User: The site on NrdH-redoxin mixes greasy side chains, exposed backbone and charged groups across strands, helices and loops. How can a nanobody cover the nonpolar parts while satisfying the polar ones?

Target: MAPLIVKLYSLPGSQCPGCKATKREFSHPKKRHIPYEEIRLDTTPGAVDYVKSLGYVQSPVVVVDYGDGVTLSWSGHQPTKIDQLRATLSETLSD

Starting nanobody: EVQLVESGGGVVQPGGSLRLSCVASRISVSTAIMAWYRQTPGNQRDWLATIFDGDQINYADSVKGRFTVSRDNAKNTVYLQMNSLRPEDTALYYCRDVIRNYWGQGTLVTVSS

Here is the predicted structure of the unmutated complex.
């Protein structure tokens, strides 16, 4: 299986409490770290249009690419989805 | 090791319906990420749909509204309900355990008048 690619589309934490909470969960000191690429919606050309094309109108937006056409995405801070992603990464990185 | 067995393929007229099954062993479909693909001769496998371990389901645009994925945890089975079938849906249909990268052997669907 190709490595999972995790992208976080975000705004500055002062403007987006959910972005701050999501980053805190991705880098939680007592849990497996979730490696991710941050893409700033306020400074990245095309990023807003892209997340709107997925049907989202609020930040953050997380996009997980599993390869071979399989993707998962969500908007807002969603601890349950982050927990599930962390569990999946543990299975794929088991060495 | 994971084993996936597809069934339910057959010959059907355009506009008809079929329900494909993917029976899994040595994994639980309730916590797996399972996907359906199809393949025609000489082409790569096309992704159709994925059901995630949190029950979110994603569909390719080509099958949205016509195909539905579901699972039955008691039977450890994932289904692909195919409605409004078209001749271009003729293909070998595969299920896949996405994380473990196991594929079934496929079940043939033929849509012809």
């Amino acid at each position: 299986m190709a490595p999972l690619i995790v992208k976080l589309y975000s705004l500055p934490g002062s403007q987006c409490p959910g972005c701050k909470a999501t980053k805190r969960e991705f880098s939680h000191p007592k849990k497996r770290h979730i490696p991710y690429e941050e893409i700033r919606l306020d400074t990245t050309p095309g990023a807003v249009d892209y997340v709107k094309s997925l049907g989202y109108v609020q930040s953050p937006v997380v996009v997980v690419d599993y390869g071979d056409g399989v993707t998962l995405s969500w908007s807002g801070h969603q601890p349950t989805k982050i927990d599930q992603l962390r569990a999946t990464l543990s299975e794929t990185l088991s060495d | 090791e994971v084993q996936l067995v597809e069934s339910g393929g057959g010959v059907v007229q355009p506009g008809g319906s079929l329900r494909l099954s993917c029976v899994a062993s040595r994994i639980s479909v309730s916590t797996a990420i399972m996907a359906w693909y199809r393949q025609t001769p000489g082409n790569q496998r096309d992704w159709l749909a994925t059901i995630f371990d949190g029950d979110q389901i994603n569909y390719a645009d080509s099958v949205k509204g016509r195909f539905t994925v579901s699972r039955d945890n008691a039977k450890n089975t994932v289904y692909l309900q195919m409605n409004s079938l078209r001749p271009e849906d003729t293909a070998l249909y595969y299920c896949r355990d996405v994380i473990r990268n196991y594929w079934g052997q496929g079940t043939l669907v033929t849509v012809s008048s």

Model: It has to match both shape and chemistry, and each round tests substitutions against the best design so far. The complexes are computer models and the outcomes are predictions drawn from them, with nothing measured. Numbering runs sequentially along each chain, without an antibody scheme.

User: Is F52Y predicted to be a gain-of-affinity substitution?

Model: No, predicted affinity falls sharply. Binder Phe52, in CDR2, rests against target Tyr66, Val70, Thr71 and Leu72, whereas the tyrosine variant cannot be placed reliably. This largely nonpolar patch may offer the added hydroxyl neither room nor a partner.

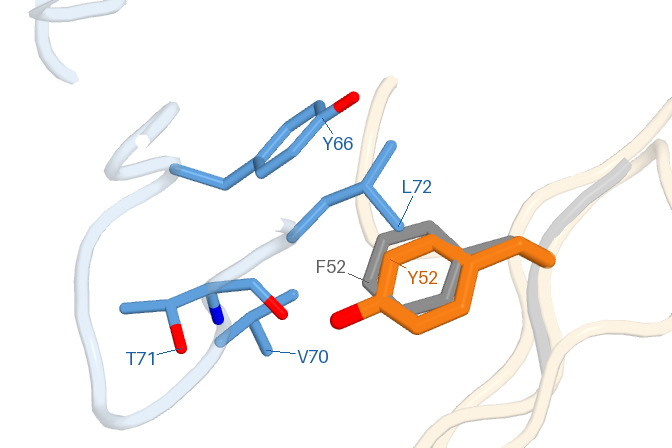
F52Y overlaid on the earlier pose, with the old side chain gray, the new one orange, and target Tyr66, Val70, Thr71 and Leu72 blue. Only one of the repeated predictions is pictured each time, with dashes for its possible hydrogen bonds; a bond that most other predictions lack is treated as absent in the text.

User: What do I33V and G54H do to predicted affinity?

Model: They lower it in the model. Binder Ile33, in CDR1, leans on target Tyr66, and Gly54, in CDR2, grazes target Gln84. Valine shortens the first and histidine adds bulk at the second, but the variant's placement is uncertain and neither can be blamed alone.

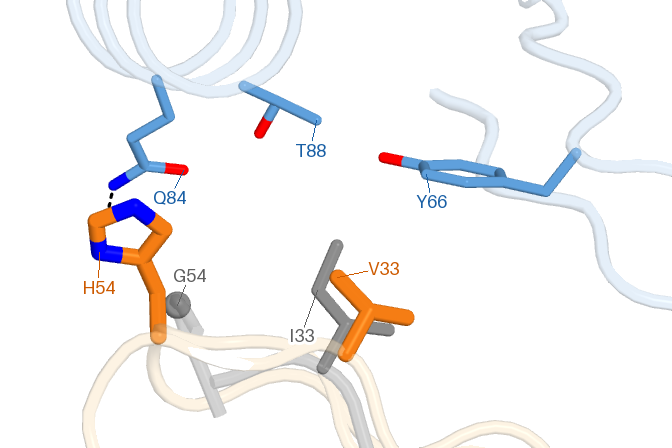
I33V and G54H with target Tyr66, Gln84 and Thr88.

User: The F52H, R96K variant and the best design so far should bind about equally. True or false?

Model: False; predicted binding is far worse, with no dependable pose. Histidine makes binder position 52 more polar. Lysine keeps the charge of CDR3's Arg96 but may not reproduce its salt bridge to target Asp68.

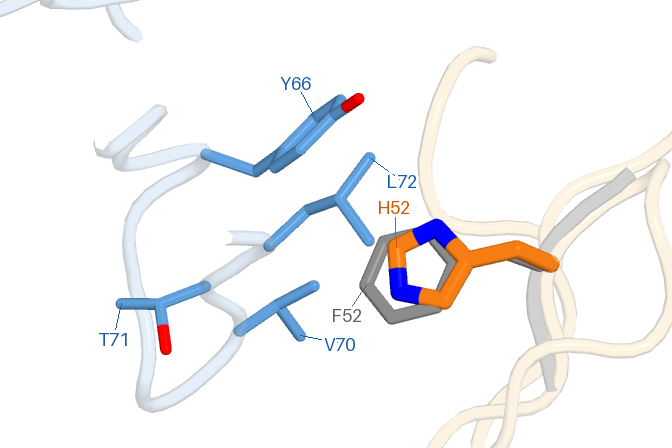
F52H overlaid on the earlier pose, with target Tyr66, Val70, Thr71 and Leu72.

User: F52W with D53L: good idea or bad idea for binding?

Model: Bad idea; predicted binding drops steeply, and no clear arrangement emerges. Tryptophan may be too large for the space binder Phe52 fills. Leucine replaces binder Asp53, which skims target Gln84 and Thr88, with a side chain unable to hydrogen-bond.

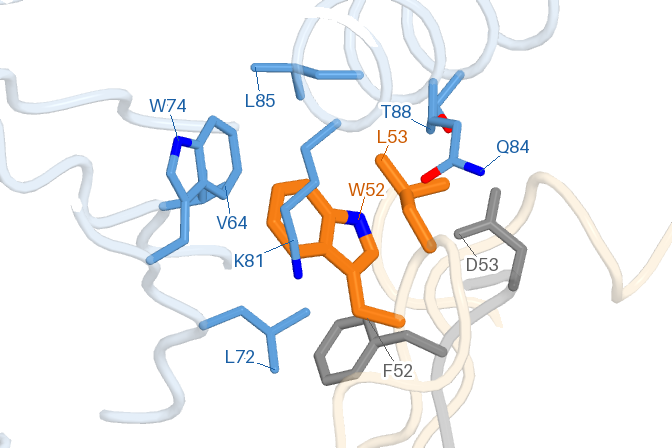
F52W and D53L with target residues including Leu72, Trp74, Gln84 and Thr88.

User: If we introduce T50S and Q56V, should we expect improvement?

Model: No, expect a decline. In CDR2, Thr50 contacts target Val70, while Gln56 lies against target Leu72 and hydrogen-bonds to Lys81. Serine gives up a methyl group and valine cannot make that bond. Either could matter, though the new contacts are unresolved.

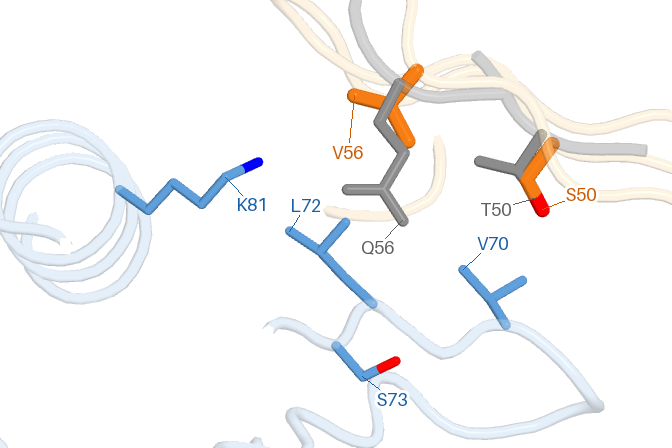
T50S and Q56V with target Val70, Leu72, Ser73 and Lys81.

User: How would you characterise the impact of I33F and F52Y on the bound state?

Model: The modelled bound state is greatly destabilised, leaving no trustworthy pose. Both binder positions touch target Tyr66, so enlarging them may crowd it. F52Y is already damaging alone, which leaves the effect of I33F unknown.

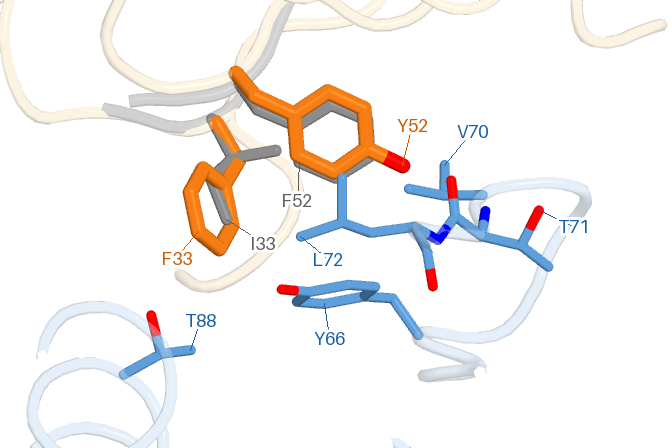
I33F and F52Y overlaid on the earlier pose, with target residues including Tyr66 and Leu72.

User: Do Q56D and I99V give a predicted gain in affinity?

Model: Yes, predicted affinity improves, and both carry forward. Binder Asp56 stays against target Leu72 and replaces the hydrogen bond to Lys81 with a salt bridge. In CDR3, Ile99 reaches target Met1, Tyr66, Thr88 and Thr92, whereas the shorter valine keeps only Met1. The charge pair plausibly outweighs the lost packing, but this round does not separate the substitutions.

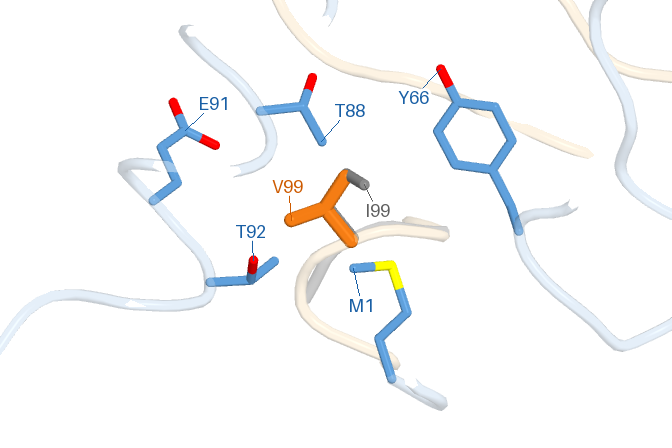
I99V with target Met1, Tyr66, Thr88, Glu91 and Thr92.

User: What does D53N do to predicted affinity?

Model: It raises computed affinity and is kept. Where binder Asp53 only brushes the target helix, asparagine hydrogen-bonds to Thr88 and the backbone of Gln84. Its amide is similar in size to the carboxylate but can donate hydrogen bonds, which probably explains the gain.

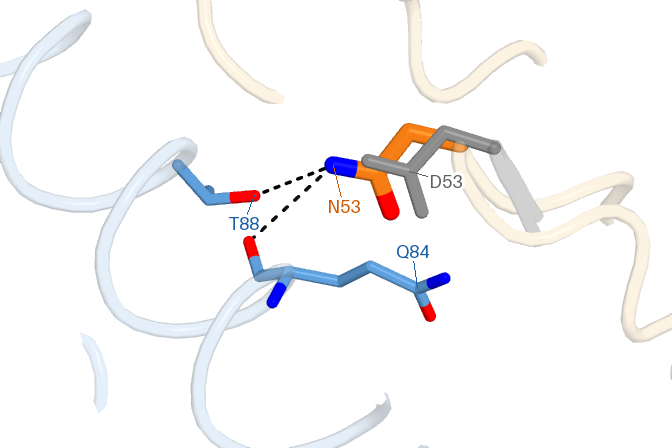
D53N with target Gln84 and Thr88.

User: The A35N variant should bind about as well as the best design so far. True or false?

Model: False; it is predicted to bind worse. Either residue at this CDR1 position scarcely meets target Val70, but contacts shift elsewhere. Binder Thr31 gains target Thr88 and Glu91, and binder Asn53 settles against Gln84. Meanwhile, the target's Asp68–Gly69 loop loses its hydrogen bond from binder Tyr37 and packing from Trp47 and Arg96. The larger side chain may tilt the nanobody away from that loop.

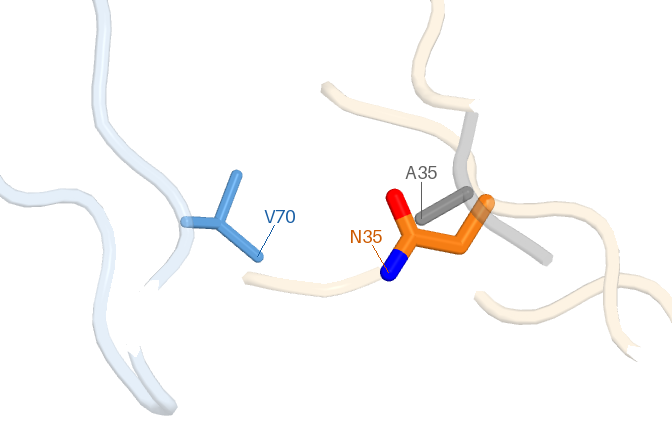
A35N with target Val70.

User: Is F52L a good or bad idea for binding?

Model: A bad one; predicted binding falls a long way, with no convincing placement. Leucine is nonpolar too, so the target patch around Tyr66 and Leu72 seems to need the flat ring of binder Phe52 as well as its greasiness.

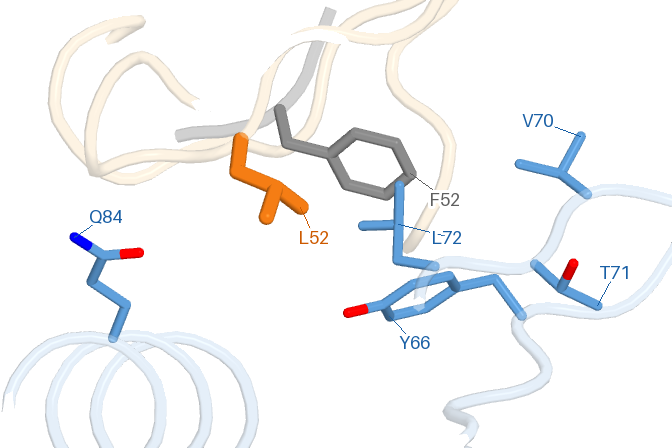
F52L with target Tyr66, Val70, Thr71, Leu72 and Gln84.

User: With T50S and R100K, should we expect the binder to improve?

Model: Yes, improvement is expected, and both are adopted. In CDR3, Arg100 forms a salt bridge with target Glu91; lysine pairs with both Glu91 and Asp95, and binder Val99 gains contact with Glu91. Binder Ser50 largely lets go of target Val70. The added charge pairing may compensate, although neither substitution is tested alone.

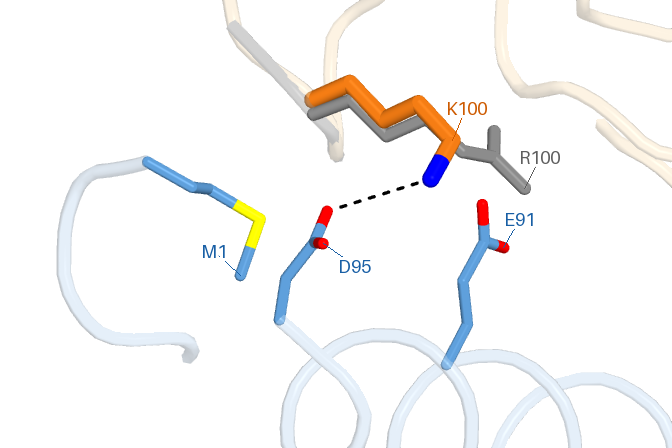
R100K with target Met1, Glu91 and Asp95.

User: How does F52W alone affect the bound state?

Model: It strongly destabilises the modelled complex, whose geometry becomes uncertain. With no accompanying substitution, the loss belongs to tryptophan. Its double ring probably fits poorly where binder Phe52 sits among target Tyr66, Val70 and Leu72.

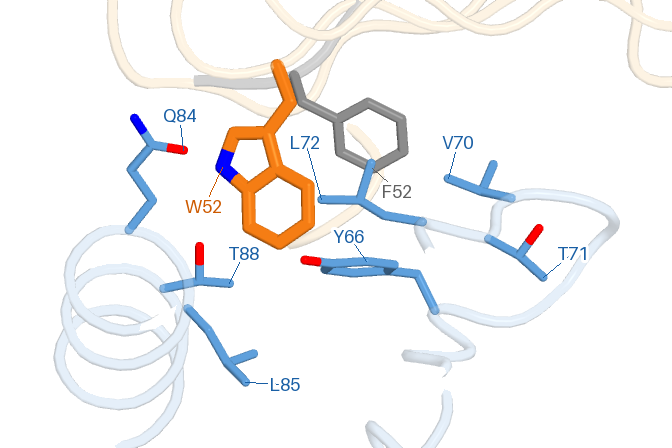
F52W overlaid on the earlier pose, with target residues including Tyr66, Val70 and Leu72.

User: Are G54Q and D56M predicted to be a gain-of-affinity pair?

Model: No, they greatly reduce predicted affinity and leave no reliable pose. Methionine cannot keep binder Asp56's salt bridge to target Lys81, while glutamine replaces a small, flexible glycine near target Gln84. Either or both could be responsible.

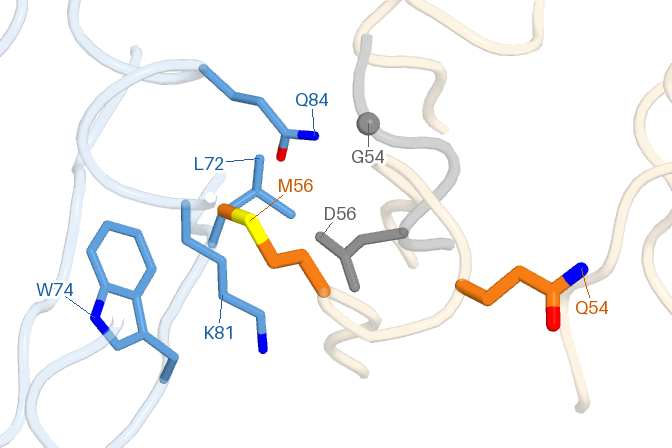
G54Q and D56M with target Leu72, Trp74, Lys81 and Gln84.

User: What happens to predicted affinity with I33N and F52W?

Model: Computed affinity drops heavily, and the binder's position is unclear. Asparagine puts a polar group where binder Ile33 meets target Tyr66, but F52W could account for the loss by itself.

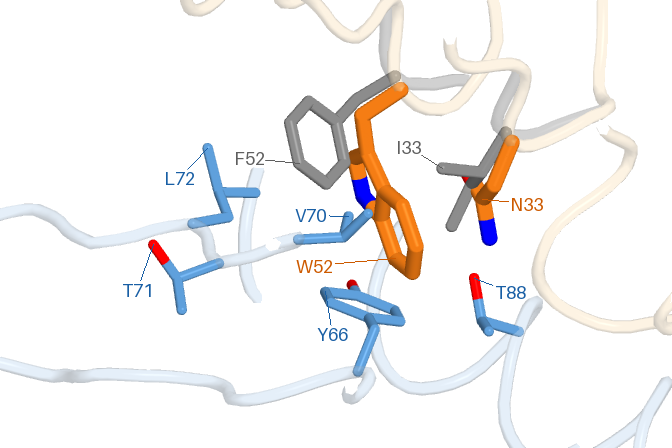
I33N and F52W overlaid on the earlier pose, with target residues including Tyr66 and Leu72.

User: D56Q should leave binding about equal to that of the best design so far. True or false?

Model: False; predicted binding is worse. Binder Gln56 still touches target Leu72 but lacks the salt bridge to Lys81, and a new contact between binder Val98 and target Tyr66 does not make up for it. This reversal isolates position 56 and supports the value of its negative charge.

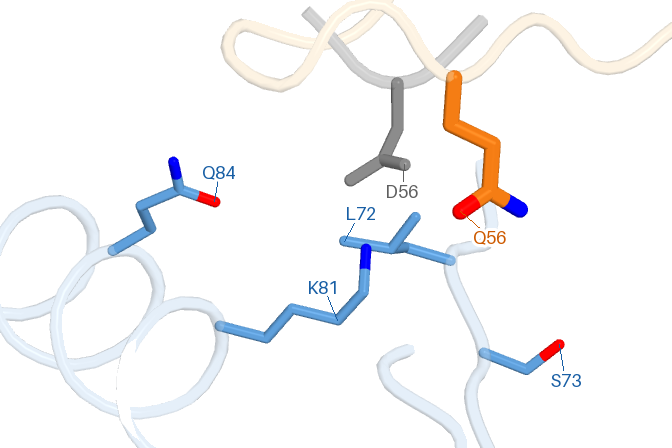
D56Q with target Leu72, Ser73, Lys81 and Gln84.

User: A35F with D56Y: good idea or bad?

Model: Bad; expected binding is much weaker, with no credible arrangement. Tyrosine removes the binder's charge opposite target Lys81, and phenylalanine adds considerable bulk near target Val70. Their shares of the loss cannot be separated.

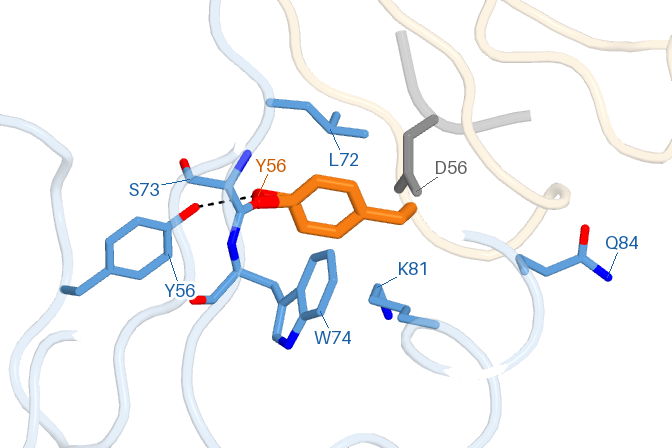
Binder substitution D56Y with target residues including Leu72, Trp74 and Lys81.

User: If we introduce S50T and N58T, should we expect improvement?

Model: Yes, improvement is expected, and both stay. Binder Thr50 regains its packing against target Val70. Also in CDR2, Thr58 only grazes target Thr71 and Leu72, giving up Asn58's hydrogen bond to the Thr71 backbone, and binder Phe52 loses Thr71 too. The restored methyl may help, but the contacts do not fully explain the gain.

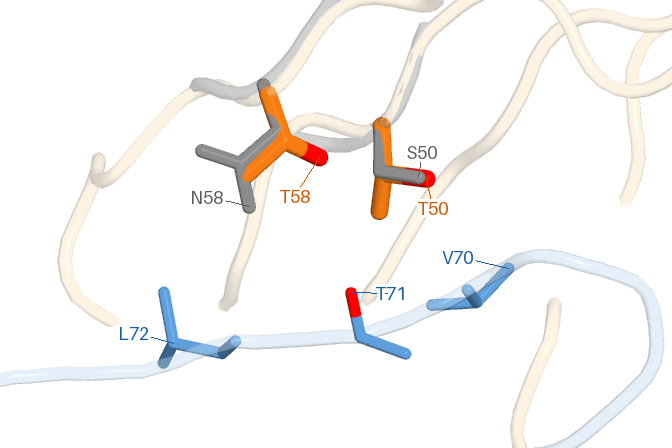
S50T and N58T with target Val70, Thr71 and Leu72.

User: Which design comes out best overall?

Model: The one just reached, which is predicted to bind far better than the start and has a confidently modelled interface. It carries D53N, Q56D, N58T, I99V and R100K, with position 50 back to threonine.

Final nanobody: EVQLVESGGGVVQPGGSLRLSCVASRISVSTAIMAWYRQTPGNQRDWLATIFNGDDITYADSVKGRFTVSRDNAKNTVYLQMNSLRPEDTALYYCRDVVKNYWGQGTLVTVSS

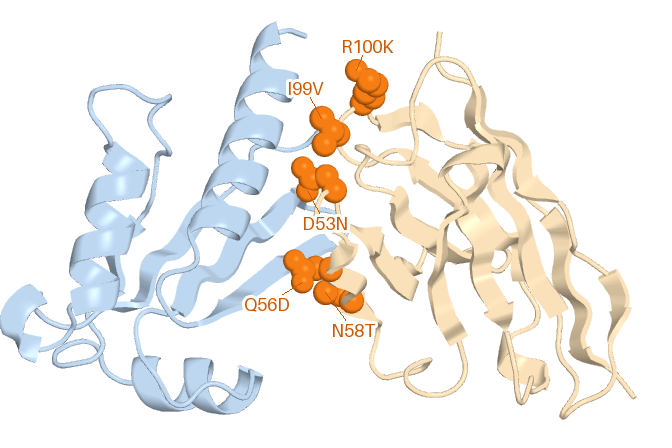
The whole final complex, with the target pale blue, the binder pale orange and side chains that differ from the start as orange spheres.

User: What does this target want from a binder?

Model: The predictions favor a nonpolar centre built on binder Phe52, against target Tyr66, Val70 and Leu72, supported by binder Ile33, Thr50 and Val98. Binder Tyr37, Trp47 and Arg96 hold the target's Asp68–Gly69 loop, though none is varied alone.

Around that centre, they favor matched polar partners: an amide at binder 53 for target Gln84 and Thr88, and a carboxylate at binder 56 for target Lys81. Binder Lys100 pairs with target Glu91, its only salt bridge in the final model, but like Val99 and Thr58 it is supported only as part of a double substitution.

They argue against tyrosine, tryptophan or leucine at binder 52, against removing the charge at 56, and probably against enlarging Ala35. Histidine at 52 and larger residues at 54 also fare poorly, though only tested alongside other substitutions.